# Nanobody variants against a Pandoraea TonB family protein

Target, a TonB family protein from Pandoraea (possibly a single domain of it): MKLDDDKLATVFCQTPKPIYPREWADAGERGVVKILLVVSASEGVVDAKVEKSSGFSRLDAVALASAKTVRCEVKGDASPVQRFAVSMPMTFDFQ

Starting nanobody, numbered sequentially rather than by an antibody scheme: EVQLVESGGGLVQAGESLRLSCAASGSTFSIFVMGWYRQPPGKQREGVAAITIGGRTDYAESVKGRFAISKANAKNTVYLQMNSLRPEDTAVYYCKVDTTERPYWGQGTQVTVSS

All structures and binding changes here came from a computational model that assessed predicted interfaces, and none was measured.

Variant 1. The edits were phenylalanine 29 to aspartate and serine 30 to asparagine in CDR1, with arginine 56 to lysine in CDR2. The complex was predicted to form far more readily. The starting nanobody had no reliable placement on the target. In the variant, Lys56 grazed target Val46 and Asp47, while Asp29 and Asn30 made no consistent contact. These sparse contacts did not explain the gain, and no single edit could be credited. This variant became the parent sequence.

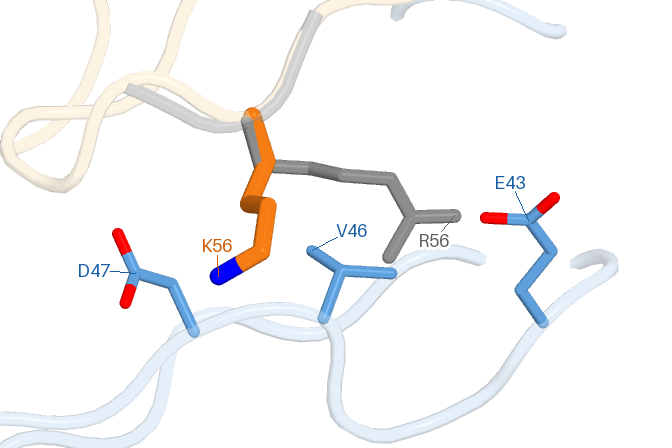
Arginine 56 to lysine beside target Glu43, Val46 and Asp47, with the old side chain gray, the new one orange and target residues blue. Here and below, any dashes link polar atoms that lie close in one sampled model; the text follows the consensus of the predictions, so the two can differ.

Variant 2. When glycine 55 to proline and aspartate 58 to glutamate were introduced into CDR2, predicted binding declined sharply. Gly55 had lightly touched target Asp47, whereas Pro55 made no lasting contact. Glu58 kept the salt bridge to target Arg83 and packed against that residue and Val81, but lay near the target's like-charged Glu43. Either this repulsion or proline's restriction of the loop backbone could have been responsible. Neither edit was kept.

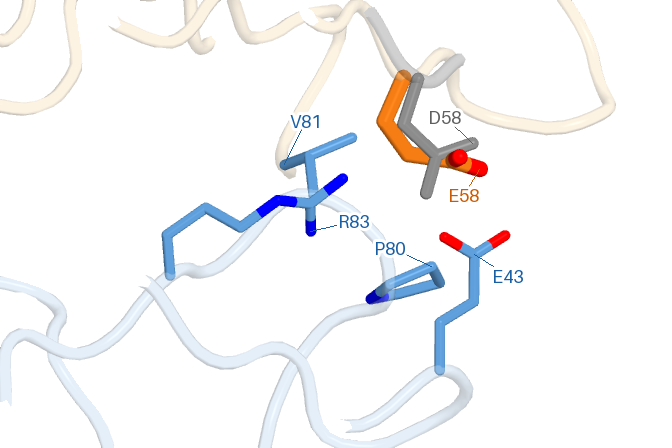
Aspartate 58 to glutamate, with target Glu43, Pro80, Val81 and Arg83.

Variant 3. With phenylalanine 32 to tyrosine in CDR1, plus threonine 52 to tyrosine and glycine 54 to histidine in CDR2, the modelled hold on the target loosened greatly. In the parent sequence, Phe32 lay against target Val38, Arg83, Phe84 and Ala85, while Thr52 and the Gly54 backbone both hydrogen-bonded to target Asp47. The variant could not be placed with confidence. All three side chains had grown, so crowding was plausible, though it could not be traced to one position. The edits were dropped.

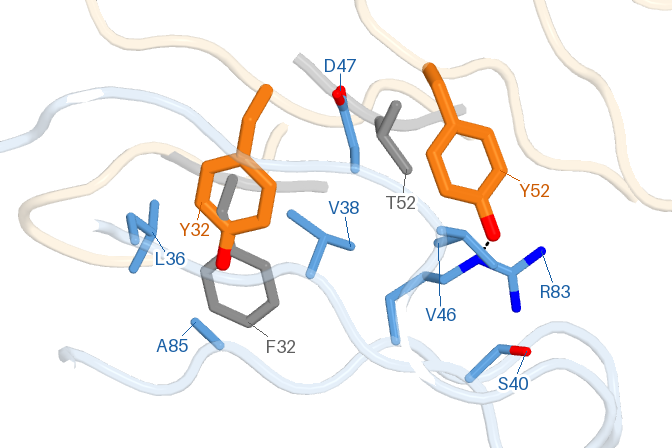
Phenylalanine 32 to tyrosine and threonine 52 to tyrosine, with target residues including Val38, Asp47, Arg83 and Ala85.

Variant 4. Incorporating phenylalanine 32 to tryptophan alone reduced predicted affinity. The larger CDR1 ring kept all of phenylalanine's partners and also reached target Leu36. Elsewhere, however, the binder's framework lost the packing of Tyr37 against target Val81 and of Arg45 against target Leu3. The extra bulk may have shifted the nanobody, gaining a local contact at the expense of more distant ones. Phe32 stayed.

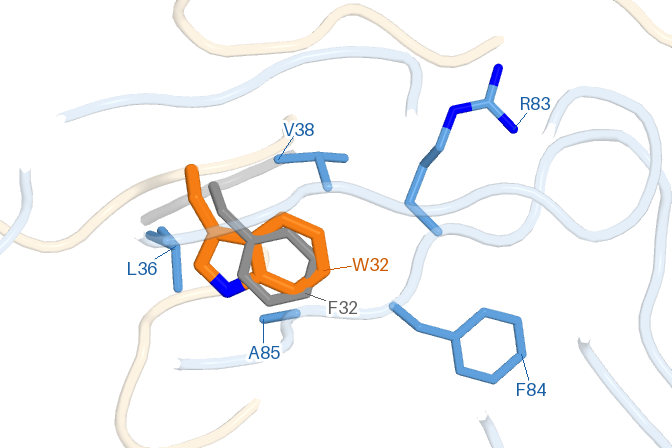
Phenylalanine 32 to tryptophan, with target Leu36, Val38, Arg83, Phe84 and Ala85.

Variant 5. With aspartate 29 to tyrosine in CDR1 and glycine 54 to valine in CDR2, the target was predicted to be engaged far worse than by the parent sequence. No dependable binding arrangement emerged. Asp29 had made no regular contact, whereas Gly54 had offered its backbone to target Asp47. Glycine allows backbone shapes that branched valine resists, which made position 54 the likelier cause, although the pair was not separated. Both edits were discarded.

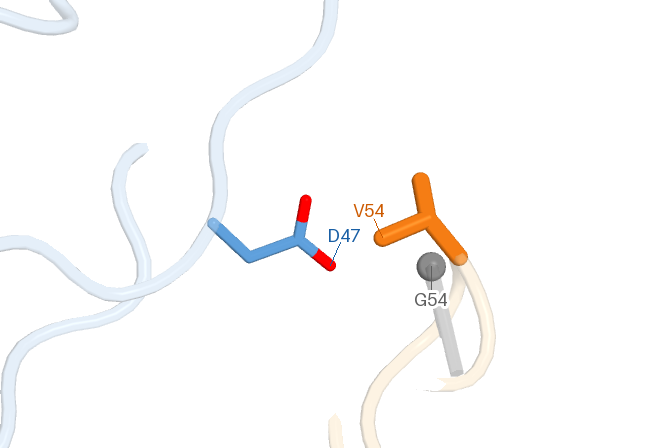
Glycine 54 to valine, with target Asp47.

Variant 6. When threonine 52 to serine and glycine 55 to asparagine were put into CDR2, computed affinity fell steeply. Thr52 had both packed against and hydrogen-bonded to target Asp47, which Gly55 had only brushed. The variant had no trustworthy position on the target. Serine removed a methyl group and asparagine added a side chain where there had been none, so either might have unsettled the loop. The parent sequence was retained.

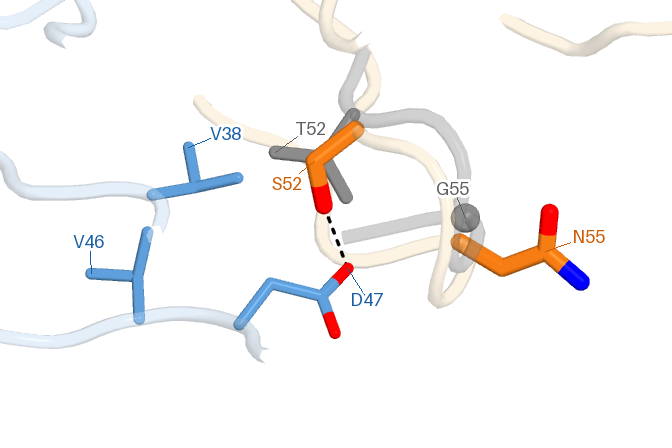
Threonine 52 to serine and glycine 55 to asparagine, with target Val38, Val46 and Asp47.

Variant 7. With aspartate 58 to glutamate as the only edit, the complex was predicted to form about as readily as before. The longer CDR2 side chain preserved the salt bridge to target Arg83 and added packing on Val81 and Arg83, perhaps offset by its approach to the negative Glu43. Since glutamate was tolerated alone, the loss in variant 2 probably came from Pro55 or from the combination. Asp58 was left in place.

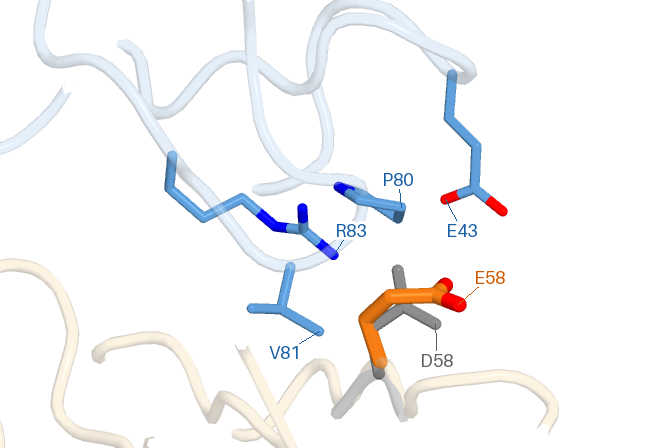
Aspartate 58 to glutamate, with target Glu43, Pro80, Val81 and Arg83.

Variant 8. When threonine 52 to alanine in CDR2 was introduced with lysine 96 to arginine and proline 103 to glycine in CDR3, modelled binding declined greatly. The nanobody no longer settled reliably on the target. Neither CDR3 residue had made a stable contact, but alanine lacked the hydroxyl with which Thr52 bonded to target Asp47. That was the most direct explanation, though a more flexible CDR3 might have contributed. None of the edits was carried forward.

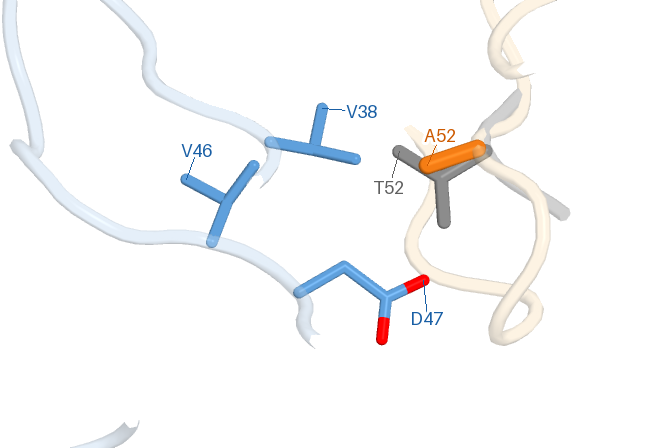
Threonine 52 to alanine, with target Val38, Val46 and Asp47.

Variant 9. With threonine 52 to serine by itself, the predicted hold on the target loosened greatly. No convincing complex was obtained, even though serine still had a hydroxyl to offer target Asp47. Threonine's methyl group therefore appeared to matter, perhaps by packing against the target and orienting the hydroxyl. This edit was enough to account for variant 6, and the tyrosine and alanine results were also consistent with a need for threonine's particular shape. Thr52 was kept.

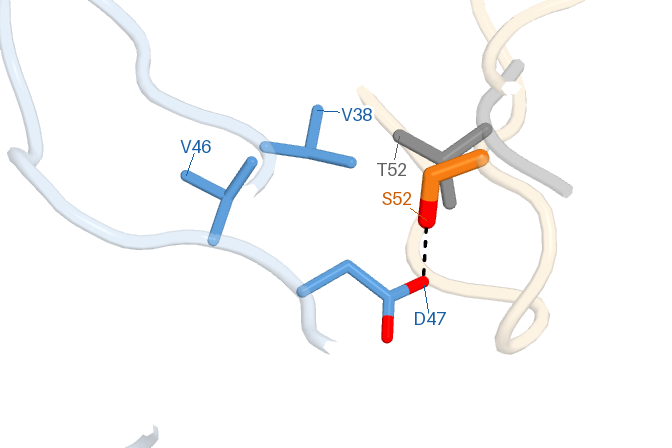
Threonine 52 to serine, with target Val38, Val46 and Asp47.

Variant 10. Incorporating valine 33 to alanine in CDR1 boosted predicted affinity. Like valine, Ala33 packed against target Arg83, and the binder's Ala50 in CDR2 now did so too, although framework Arg45 lost its contact with target Leu3. The smaller side chain probably let the long arginine of the target settle closer to the nanobody surface. This variant became the parent sequence.

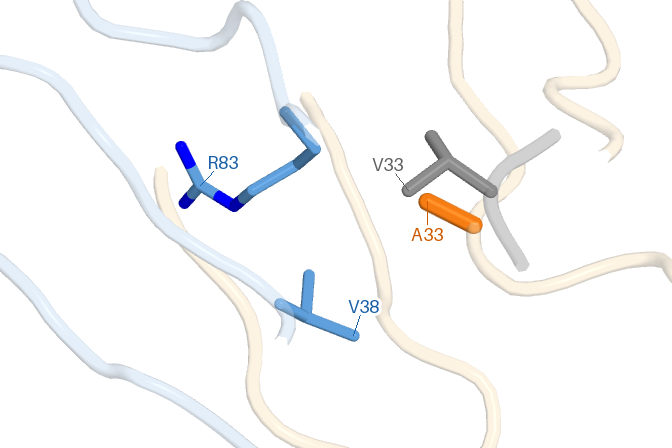
Valine 33 to alanine, with target Val38 and Arg83.

Variant 11. With phenylalanine 32 to serine in CDR1 and proline 103 to arginine in CDR3, the target was engaged far worse in the model. Ser32 touched target Leu36 and Ala85 but gave up the ring's packing on Val38, Arg83 and Phe84. Pro103 had rested against target Asp4, while Arg103 only skimmed Gln82. A new contact between binder Thr52 and target Val38 did not compensate. A small polar residue probably left the largely hydrophobic patch underfilled, though both positions had lost packing. The edits were not adopted.

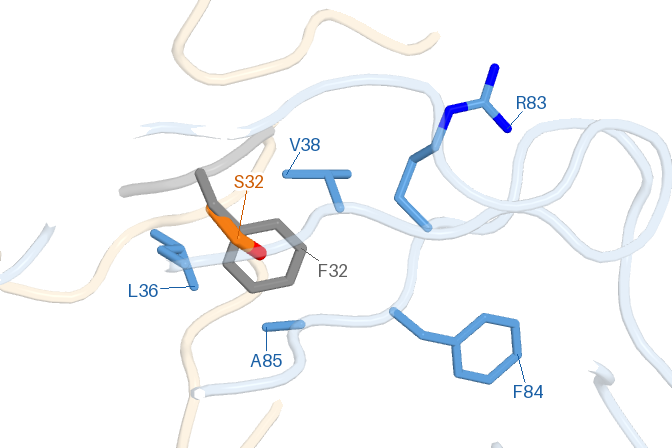
Phenylalanine 32 to serine, with target Leu36, Val38, Arg83, Phe84 and Ala85.

Variant 12. When glycine 54 to asparagine in CDR2 and aspartate 98 to tyrosine in CDR3 were put into the binder, predicted affinity fell sharply. The backbone hydrogen bond from position 54 to target Asp47 disappeared, leaving Asn54 in faint contact with Glu43. Position 98 traded a marginal contact with target Arg83 for one with Val81, and binder Thr100 came off target Leu36. The nanobody seemed to have shifted, which either larger side chain could have caused. The parent sequence stood.

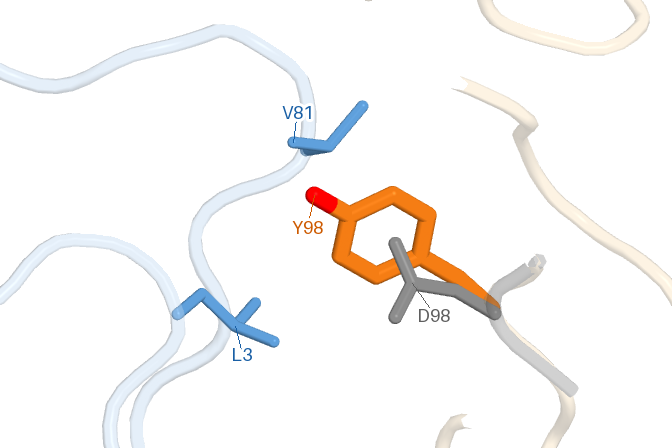
Aspartate 98 to tyrosine, with target Leu3 and Val81 and the old binder laid onto the new pose.

Variant 13. After isoleucine 53 to methionine and tyrosine 59 to phenylalanine, both in CDR2, the complex was predicted to form more readily. Ile53 had only grazed target Asp47 and Lys49, but Met53 packed against both and also against Leu36, Val38 and Ala48. Binder Lys56 gained a salt bridge to target Glu43, while position 59 kept its slight contact with Val81. Methionine's flexible, unbranched chain probably reached hydrophobic surface that isoleucine could not, although the edit was not tested alone. Both edits entered the parent sequence.

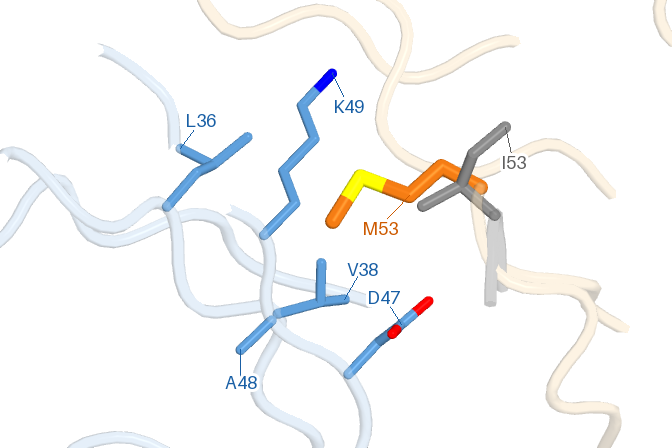
Isoleucine 53 to methionine, with target Leu36, Val38, Asp47, Ala48 and Lys49.

Variant 14. When phenylalanine 32 to leucine in CDR1, glycine 54 to leucine in CDR2 and proline 103 to serine in CDR3 were introduced, predicted binding declined steeply. The model found no secure placement. Pro103 had been barely in reach of target Asp6, so the likelier causes were the loss of the flat ring on the patch around target Val38 and Phe84, or new bulk where Gly54 had bonded to target Asp47. All three edits were set aside.

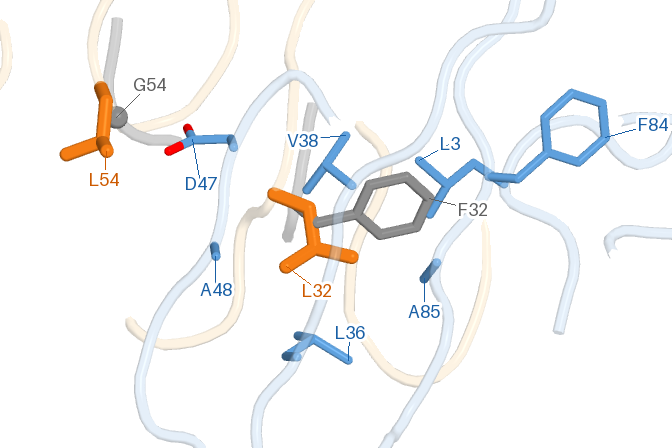
Phenylalanine 32 to leucine and glycine 54 to leucine, with target residues including Val38, Asp47, Phe84 and Ala85.

Variant 15. With lysine 56 to arginine, which restored the starting CDR2 residue, the modelled hold on the target was essentially unchanged. Arginine kept the salt bridge to target Glu43, packed on Val46 and hydrogen-bonded to its backbone, yet the additions brought no clear benefit. Either positive side chain appeared to serve. This hinted that the CDR1 edits had mattered in variant 1, although the surrounding sequence had since changed. Lys56 remained.

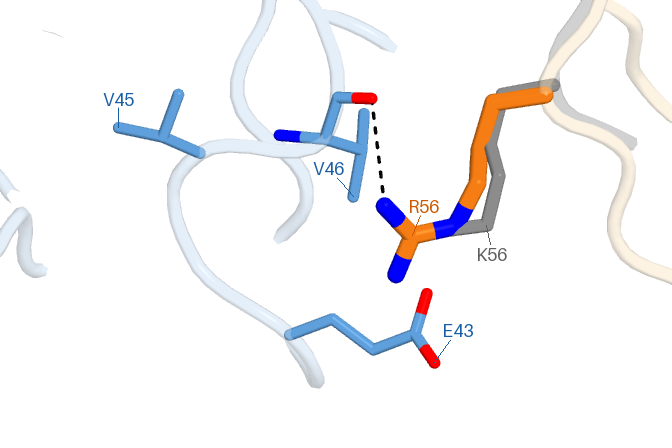
Lysine 56 to arginine, with target Glu43, Val45 and Val46.

Variant 16. Incorporating aspartate 58 to tryptophan in CDR2 greatly reduced predicted affinity. Asp58 had formed a salt bridge with target Arg83 despite lying near the target's negative Glu43. Tryptophan removed that possible repulsion along with the bridge, and the complex could no longer be modelled confidently. Given that glutamate had been tolerated, the lost charge, the bulky ring or both were likely responsible. The edit was rejected.

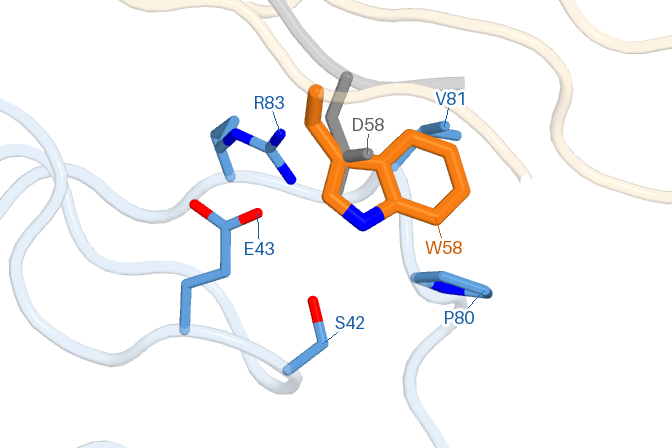
Aspartate 58 to tryptophan, with target Ser42, Glu43, Pro80, Val81 and Arg83.

Variant 17. With phenylalanine 32 to methionine in CDR1, and threonine 52 to proline and aspartate 58 to asparagine in CDR2, the target was predicted to be engaged far worse than by the parent sequence. The variant had no well-defined position. It lacked the ring that had covered target Val38 and Phe84, the hydroxyl that had bonded to Asp47 and the charge that had paired with Arg83. Their separate contributions could not be resolved, and the edits were dropped.

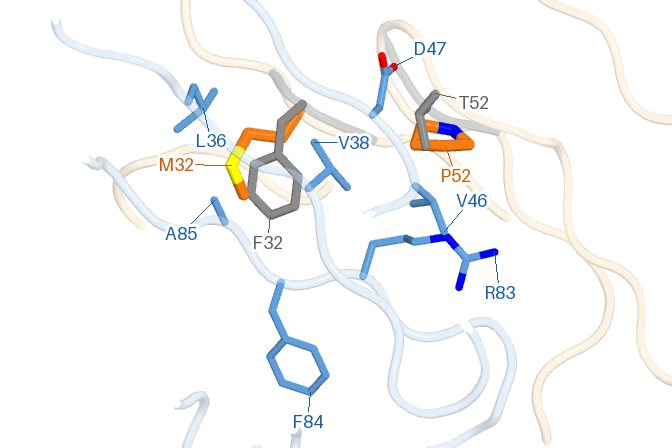
Phenylalanine 32 to methionine and threonine 52 to proline, laid onto the earlier design's pose, with target residues including Val38, Asp47, Arg83 and Phe84.

The best design overall was variant 13, which carried Asp29, Asn30, Ala33, Met53, Lys56 and Phe59. It had a confidently modelled interface and was predicted to bind far better than the starting nanobody.

Final sequence: EVQLVESGGGLVQAGESLRLSCAASGSTDNIFAMGWYRQPPGKQREGVAAITMGGKTDFAESVKGRFAISKANAKNTVYLQMNSLRPEDTAVYYCKVDTTERPYWGQGTQVTVSS

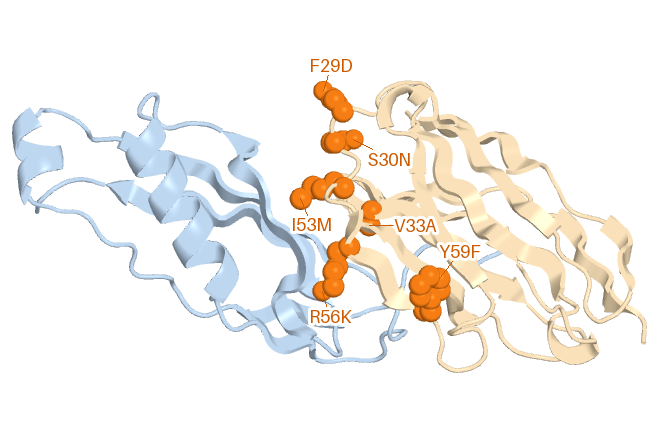
The whole final complex, with the target pale blue, the binder pale orange and side chains that differ from the start as orange spheres.

The predictions favored a binder that covered the target's hydrophobic strand residues and supplied partners for Asp47, Arg83 and Glu43. Binder position 32 did best as phenylalanine, lying across target Val38, Arg83, Phe84 and Ala85, with a flexible methionine at 53 reaching target Leu36, Val38 and Ala48. Target Asp47 was best met by threonine at 52 and the backbone of glycine at 54. Target Arg83 suited a small alanine at 33, beside binder Ala50, and either acidic residue at 58, while target Glu43 accepted lysine or arginine at 56. Around this core, binder Tyr37, Arg45, Thr100 and Trp105 packed on target Val81, Leu3, Leu36 and Asp5, respectively.

The predictions argued against tryptophan at 32 or 58, and against even the conservative serine at 52. Every variant that replaced Gly54 or Gly55 also fared badly, though always in the company of other edits. Added contacts alone were a poor guide, since those made at positions 32, 56 and 58 brought no predicted gain.